A glutamate, an acidic side chain set among proline, valine and aromatic neighbours, marks this helical site on the mannose-specific EIIAB component of the Clostridium PTS system.

Target sequence: MVGIIAISHGSYAKALINSVEMIHGKQKKIRTICLEGNNSIESLKEKIDRTIEELNVEEILILVDILGGTPYNAACLFMDRKNINVITGMNMPMIVEIIPYMVQDLDKISSLAEHFGQSGVVNIRERYNKAHENK

Starting antibody Fv: VH: QVQLVQSGAEVKKPGASVKVSCKASGYLSNDDTINWMRQAPGQGLEWMGWILISKEVATYADKFQGRVTFTLDTSISTAYMELSRLRSDDTAVYYCARAVFAPGTSGPLDIWGQGTLVTVSS VL: DVVMTQSPLSLPVTLGQPASISCRSSQSLVNAYGINALHWYLQKPGQSPQLLIYEASNRASGVPDRFSGSGSGTDFTLKISRVEAEDVGVYYCMQTVEPQRTFGQGTKLEIK

Here is the predicted structure of the unmutated complex.
Amino acid sequence: MVGIIAISHGSYAKALINSVEMIHGKQKKIRTICLEGNNSIESLKEKIDRTIEELNVEEILILVDILGGTPYNAACLFMDRKNINVITGMNMPMIVEIIPYMVQDLDKISSLAEHFGQSGVVNIRERYNKAHENK
Amino acid sequence: QVQLVQSGAEVKKPGASVKVSCKASGYLSNDDTINWMRQAPGQGLEWMGWILISKEVATYADKFQGRVTFTLDTSISTAYMELSRLRSDDTAVYYCARAVFAPGTSGPLDIWGQGTLVTVSS
Amino acid sequence: DVVMTQSPLSLPVTLGQPASISCRSSQSLVNAYGINALHWYLQKPGQSPQLLIYEASNRASGVPDRFSGSGSGTDFTLKISRVEAEDVGVYYCMQTVEPQRTFGQGTKLEIK
């Protein structure tokens, strides 16, 4: 079982998970941490430590909003632990699609998260033009 | 546009392994999976799993977990399915097929290989 | 695993008459996008399966108008308005809502 911790500047992580739960229902093994004001990397690390304990799972996938910044830097403090991984650029298609795979191992769900986060972003103008040109 | 061409028929003894190839003619995108199915004589279709092209990550059907391995050689656009510790009831036609695996898609198998007969007999 | 149950398993039909095949699932096949992730395949004698209907009701490219799919949730139907000789084969439904994909048992369509 892989638990998920979504960490963001401001309320993005909470809002994102609320939107995901409109589709999937309540998720017992997903937690959010929203960085408010001037939280330090050390205080955020303490929040992450407590959240890991509360989840009580064998493996953790940490999702952060962007590459770089305080959420990313705090999450990376955990990368010396083989049972924890970090994926950046979290978005709704990433999380919606990986939930059924939370019963698999961390390496697989991390690869799928990366895949879905990228493949879920589509330039619709290009898709429309290609379909119209071929017909 | 894309065609999937599989390797030829195989005859194996119980306890051996078999490796079936599935070569794509044309371009497979990072969103594509290669799925594997089998069909025993006179029986229905059985899904064995898939491999995601972009990440070389596989999902196996529970029944085959531990006996089957999917691999890729992207330099020659070829997917492989290896089934080990063969038994006589593994005699079947094995198919590869493509599905798109991306958000907003439902994953129908839109392109199928011609099938590979694997016979396991003593 | 999601159990897919087809009915009937054997379907003899008179040429030119309609045919109907049922597929029922043990759970809803509506995916996260609101799409019915239920697909139909036809395997003609001696051939590989081919995609016939995807997402319950959309005909794949090159599939004649006499084929139609309907249903949602757990109950799905494939209809052939006028059976032709080339429609002989085994029809399978398949769900893709769960990571563990599953097929129905198959329905063998034969001309009487």

All structures and changes in binding here are predictions, not measurements. Numbering runs sequentially along each chain. Binder residues are labelled heavy or light, and all others belong to the target.

Initially, light Tyr33 hydrogen-bonds to that glutamate, Glu97. Heavy Phe101 and Pro103 of CDR-H3 rest against the target's Phe116, while CDR-H2 follows the helix from Lys108 to His115.

## Trial 1

What comes of changing heavy aspartate 31 to isoleucine, heavy alanine 102 to leucine and light tyrosine 33 to glycine?

Result: The predicted effect is strongly negative, and no reliable complex emerges. Glycine cannot supply the tyrosine's hydrogen bond to Glu97, and leucine may crowd the space by His115 and Phe116.

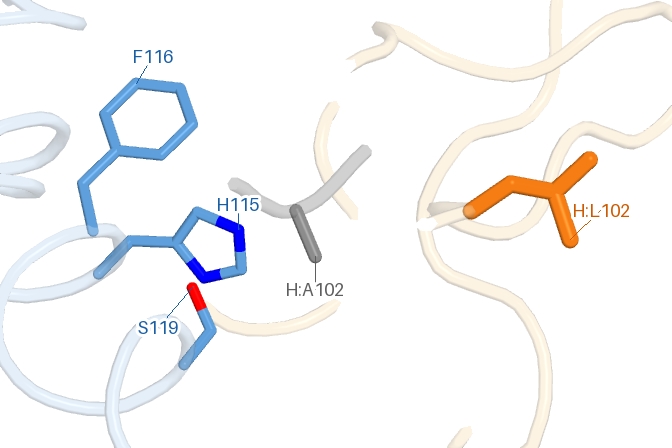
Heavy alanine 102 to leucine, overlaid on the earlier pose, with the old side chain gray, the new orange, and target His115, Phe116 and Ser119 blue. Throughout, dashed lines are the polar contacts of just the one model drawn; some don't hold up in repeat predictions, and the text doesn't count them.

## Trial 2

How do heavy serine 54 to phenylalanine and light alanine 32 to proline fare?

Result: The pair is superior by the score and enters the working design. Where serine only grazed His115, phenylalanine lies against Glu114 and His115, and the proline settles onto Val96. Fuller nonpolar contact probably helps, though neither replacement is tested alone.

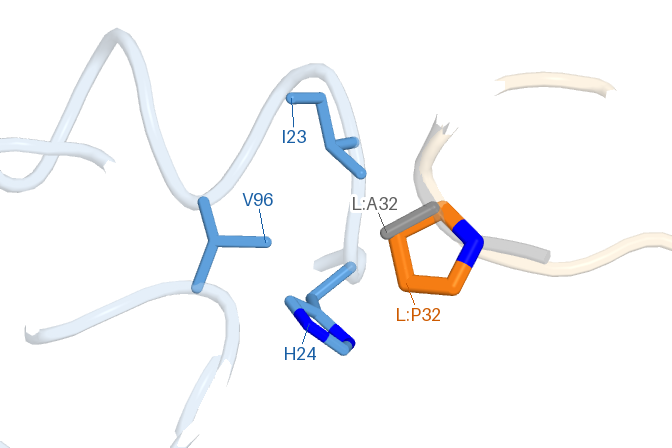
Light alanine 32 to proline, beside Ile23, His24 and Val96.

## Trial 3

What about heavy phenylalanine 101 to asparagine, light proline 99 to glutamate and light arginine 101 to tyrosine?

Result: The predicted effect is negative. Asparagine keeps the backbone hydrogen bond to His115 but loses contact with target Tyr101. Light Glu99 trades contact with Pro100 for a hydrogen bond to Gln104 and a salt bridge to Lys108. Light position 101 makes no lasting contact either way.

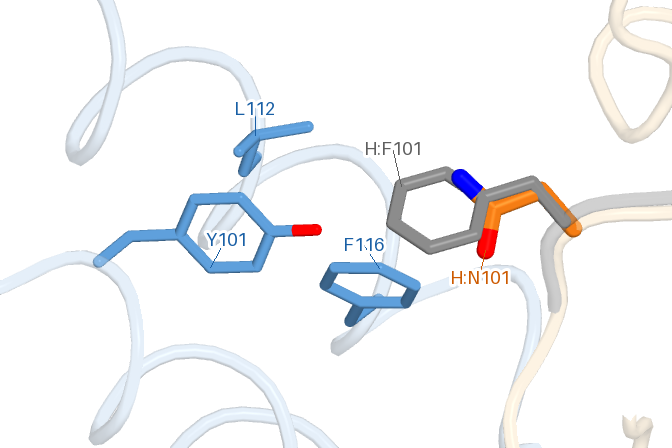
Heavy phenylalanine 101 to asparagine, with target Tyr101, Leu112 and Phe116.

## Trial 4

What happens with just heavy phenylalanine 101 to asparagine and light proline 99 to glutamate?

Result: This variant is also inferior by the score, so the loss does not require the light tyrosine. Asparagine now lacks both of the ring's contacts, target Tyr101 and Phe116, which the glutamate's bond to Gln104 may not offset.

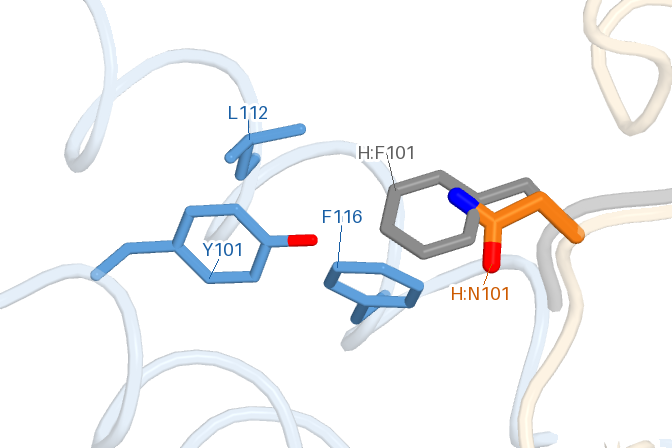
Heavy phenylalanine 101 to asparagine, near target Tyr101, Leu112 and Phe116.

## Trial 5

What follows from the heavy replacements phenylalanine 54 to serine, alanine 58 to tyrosine, alanine 102 to glutamine and proline 103 to methionine?

Result: The predicted effect is strongly negative, with the docking uncertain. Heavy Pro103 had nestled among Pro93, Glu97, Phe116, Ser119 and Gly120, where longer, flexible side chains may fit poorly. The ring covering His115 from CDR-H2 also goes.

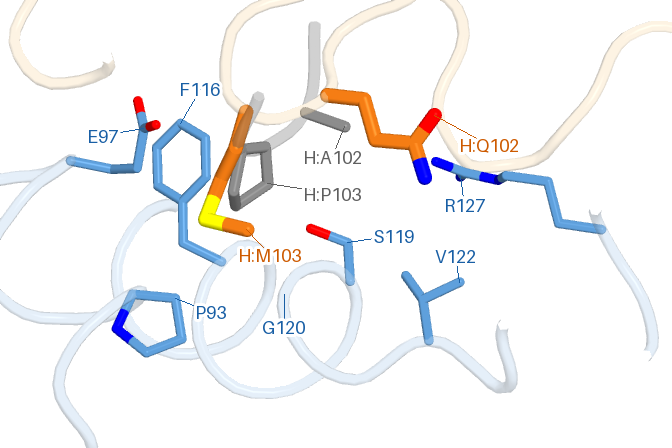
Heavy proline 103 to methionine and alanine 102 to glutamine, near Pro93, Glu97 and Phe116.

## Trial 6

How does the design take heavy leucine 52 to serine, heavy phenylalanine 54 to glutamine, heavy proline 103 to tryptophan and light tyrosine 33 to lysine?

Result: It is far inferior by the score and cannot be placed reliably. Nonpolar side chains beside His115 turn polar, and tryptophan is plausibly too large for the proline's niche.

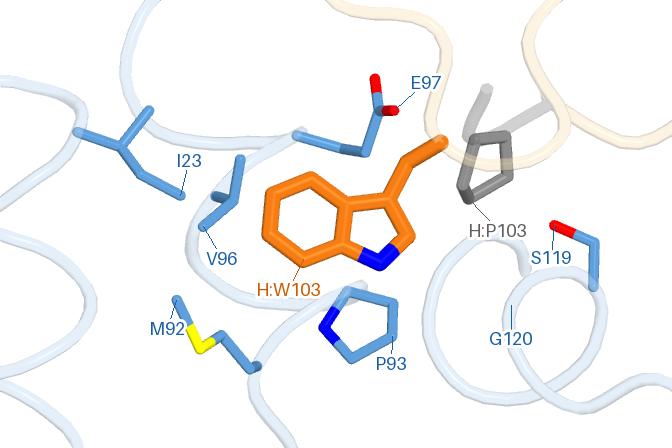
Heavy proline 103 to tryptophan, among Pro93, Val96, Glu97 and Gly120.

## Trial 7

What do heavy leucine 52 to lysine and light tyrosine 33 to phenylalanine do?

Result: Their predicted effect is strongly negative, leaving no dependable pose. One puts a charge where leucine met His115, and the other removes the hydroxyl available to Glu97. Either could be responsible.

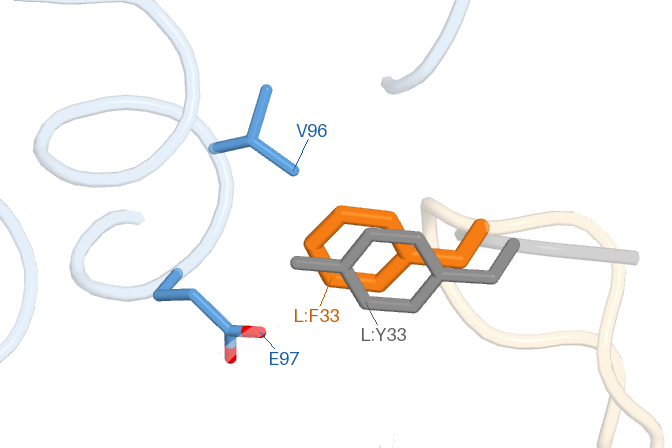
Light tyrosine 33 to phenylalanine, beside Val96 and Glu97.

## Trial 8

What about heavy glycine 107 to arginine, with the light replacements glutamate 98 to glutamine, proline 99 to glutamate and arginine 101 to tyrosine?

Result: The predicted effect is positive, and all four join the working design. Heavy Arg107 forms a salt bridge to Glu97 where glycine had no stable contact. Light Glu99 pairs with Lys108 and hydrogen-bonds to Gln104, while the other two stay off the target. Light Glu99 and light Tyr101 also appeared in losing Trial 3, so the arginine's complementary charge is a plausible, unproven cause.

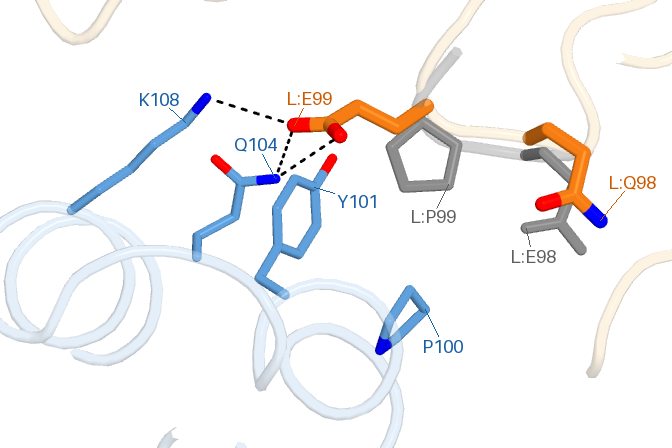
Light proline 99 to glutamate and glutamate 98 to glutamine, with target Tyr101, Gln104 and Lys108.

## Trial 9

How do the heavy replacements asparagine 30 to leucine, aspartate 31 to histidine, phenylalanine 54 to tyrosine and arginine 107 to lysine fare?

Result: By the score, the variant is far inferior. Lysine still pairs with Glu97, and tyrosine adds hydrogen bonds to Glu114 and Gln118. Light Glu99 releases Gln104 and Lys108, but the contacts do not readily explain so large a drop.

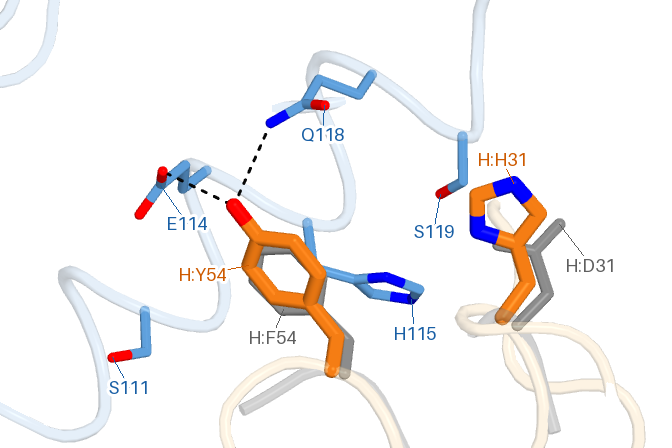
Heavy phenylalanine 54 to tyrosine and aspartate 31 to histidine, along Glu114, His115, Gln118 and Ser119.

## Trial 10

What comes of heavy leucine 52 to valine, light tyrosine 33 to asparagine and light glutamate 99 to isoleucine?

Result: A strongly negative effect is predicted, without a trustworthy complex. The shorter side chains may not reach His115 and Glu97, and isoleucine cannot pair with Lys108.

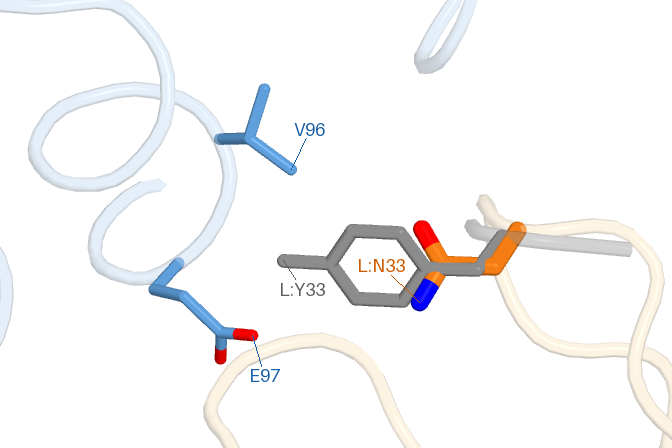
Light tyrosine 33 to asparagine, overlaid on the earlier pose beside Val96 and Glu97.

## Trial 11

What follows from the heavy replacements aspartate 31 to glutamate, alanine 58 to lysine and proline 103 to glutamate?

Result: The design is inferior by the score. Heavy Glu103 loses the proline's contacts with Phe116 and Ser119 and sits near Glu97, where like charges probably repel. The other positions keep their contacts with His115 and Lys108.

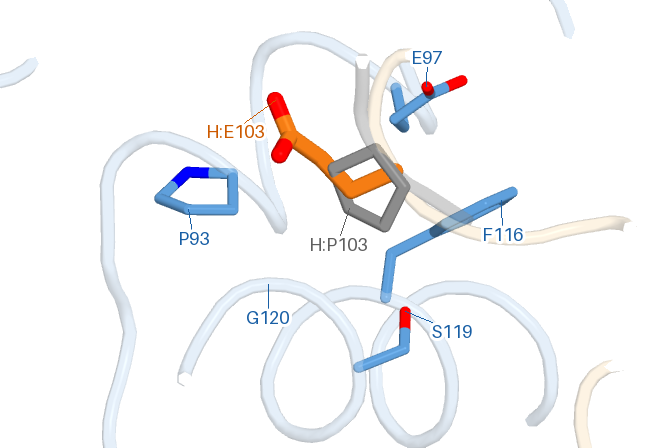
Heavy proline 103 to glutamate, among Pro93, Glu97, Phe116 and Ser119.

## Trial 12

What about the heavy replacements leucine 52 to asparagine, valine 57 to tyrosine and glycine 104 to histidine?

Result: The predicted effect is strongly negative, and the binder's placement is unresolved. Asparagine offers His115 less nonpolar surface. Added bulk may also disturb the places where valine met Lys108 and Leu112 and the glycine backbone bonded to Glu97.

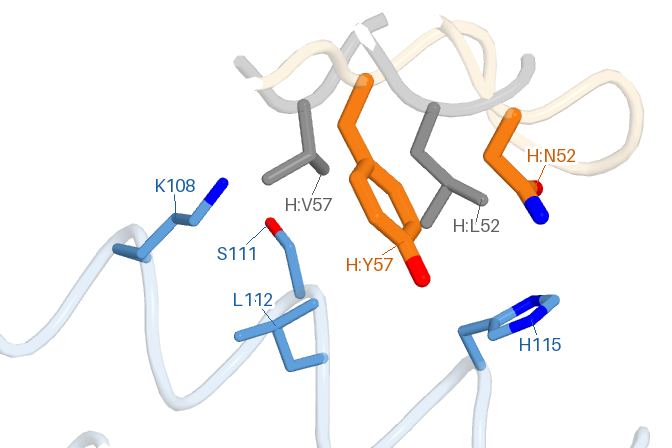
Heavy valine 57 to tyrosine and leucine 52 to asparagine, near Lys108, Leu112 and His115.

## Trial 13

How does the design take heavy lysine 55 to arginine, heavy arginine 107 to tyrosine and light proline 32 to phenylalanine?

Result: It comes out inferior by the score. Heavy Arg55 preserves the salt bridge to Glu114, and light Phe32 extends beyond His24 to Ile23, Val96 and Pro100. Heavy Tyr107, however, only brushes Glu97, and the lost charge pair may outweigh the added contact.

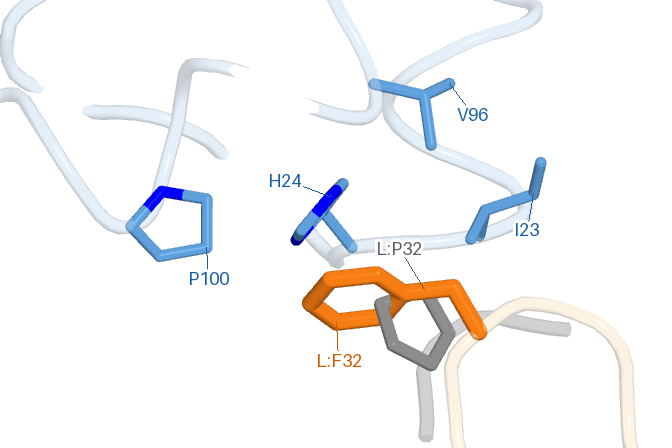
Light proline 32 to phenylalanine, with target Ile23, His24, Val96 and Pro100.

## Trial 14

What do heavy phenylalanine 54 to tyrosine and heavy arginine 107 to tyrosine do together?

Result: Their predicted effect is strongly negative. Heavy Tyr54 gains a hydrogen bond to Glu114, while Glu97 exchanges its salt bridge for a hydrogen bond and loses its link to heavy Gly104. As in Trial 9, the hydroxyl at heavy 54 may be costly to bury, but both trials also remove the arginine.

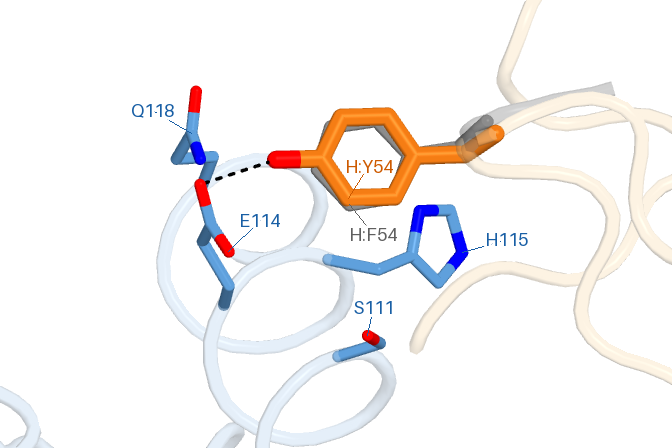
Heavy phenylalanine 54 to tyrosine, beside Glu114, His115 and Gln118.

## Trial 15

How do heavy isoleucine 53 to valine, light asparagine 58 to isoleucine and light glutamine 100 to proline fare?

Result: The variant is superior by the score and becomes the working design. None of these positions steadily touches the target, before or after. Light Glu99 leaves Gln104 and Lys108 to hydrogen-bond with target Tyr101. The contacts do not explain the gain, though altered loop shape might.

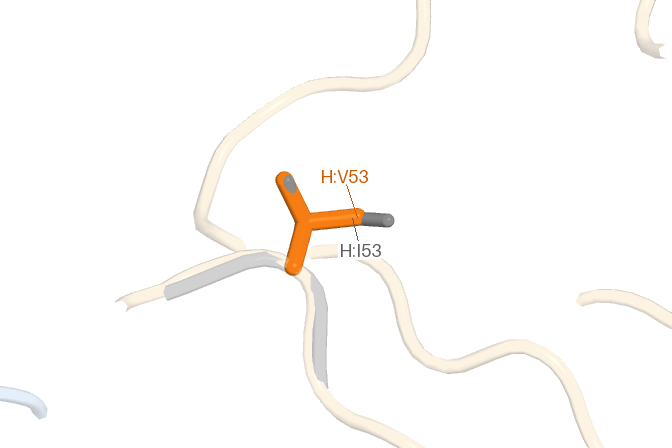
Heavy isoleucine 53 to valine, with no target residue near enough to draw.

## Trial 16

What comes of the heavy replacements aspartate 31 to glycine, valine 57 to tyrosine, phenylalanine 101 to tyrosine and arginine 107 to glycine?

Result: The predicted effect is strongly negative, with no credible pose. Glycine cannot form the salt bridge to Glu97, and the tyrosines may crowd Leu112 and Phe116.

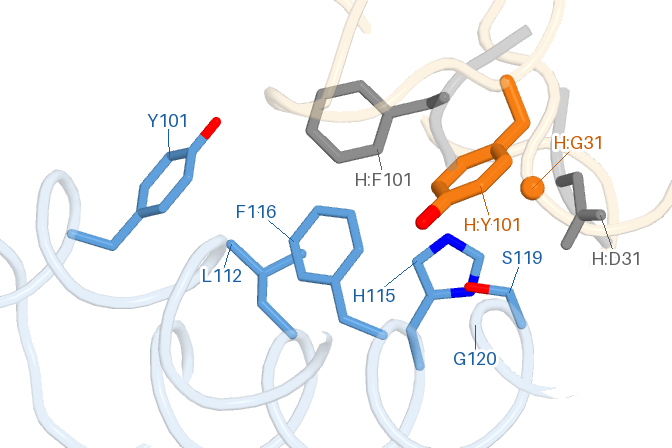
Heavy phenylalanine 101 to tyrosine and aspartate 31 to glycine, overlaid on the earlier pose near Leu112, His115 and Phe116.

## What the target wants

The best design combines the replacements of Trials 2, 8 and 15. It is far superior to the start by the score, and its interface is confidently predicted.

Final sequence: VH: QVQLVQSGAEVKKPGASVKVSCKASGYLSNDDTINWMRQAPGQGLEWMGWILVFKEVATYADKFQGRVTFTLDTSISTAYMELSRLRSDDTAVYYCARAVFAPGTSRPLDIWGQGTLVTVSS VL: DVVMTQSPLSLPVTLGQPASISCRSSQSLVNPYGINALHWYLQKPGQSPQLLIYEASIRASGVPDRFSGSGSGTDFTLKISRVEAEDVGVYYCMQTVQEPYTFGQGTKLEIK

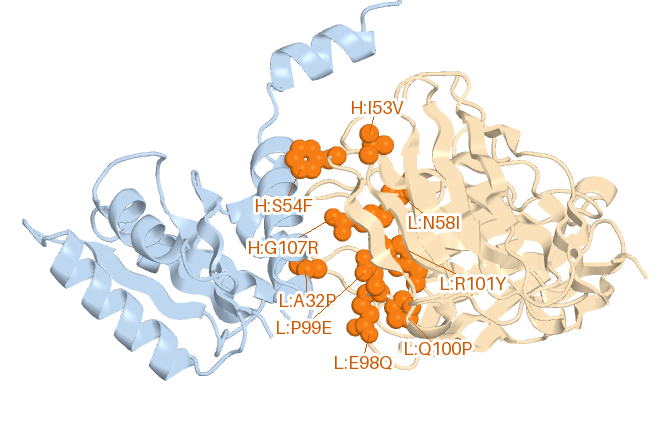
The final complex, target pale blue and binder pale orange, with side chains that differ from the start as orange spheres.

The predictions favor surrounding Glu97 with a hydrogen-bonding tyrosine at light 33, an arginine at heavy 107 and a compact proline at heavy 103. Along the helix bearing Leu112, His115 and Phe116, they favor nonpolar side chains: leucine at heavy 52, valine at heavy 57 and phenylalanine at heavy 54 and 101. At the edges, heavy Lys55 pairs with Glu114, heavy Thr59 bonds to Lys108, light Glu99 bonds to target Tyr101, and light Pro32 meets His24.

They disfavor bulk or negative charge at heavy 103, polar or shorter side chains at heavy 52, tyrosine at heavy 54 or 57, and the loss of light Tyr33, heavy Phe101 or heavy Arg107. Because every trial combines replacements, each of these preferences remains an inference.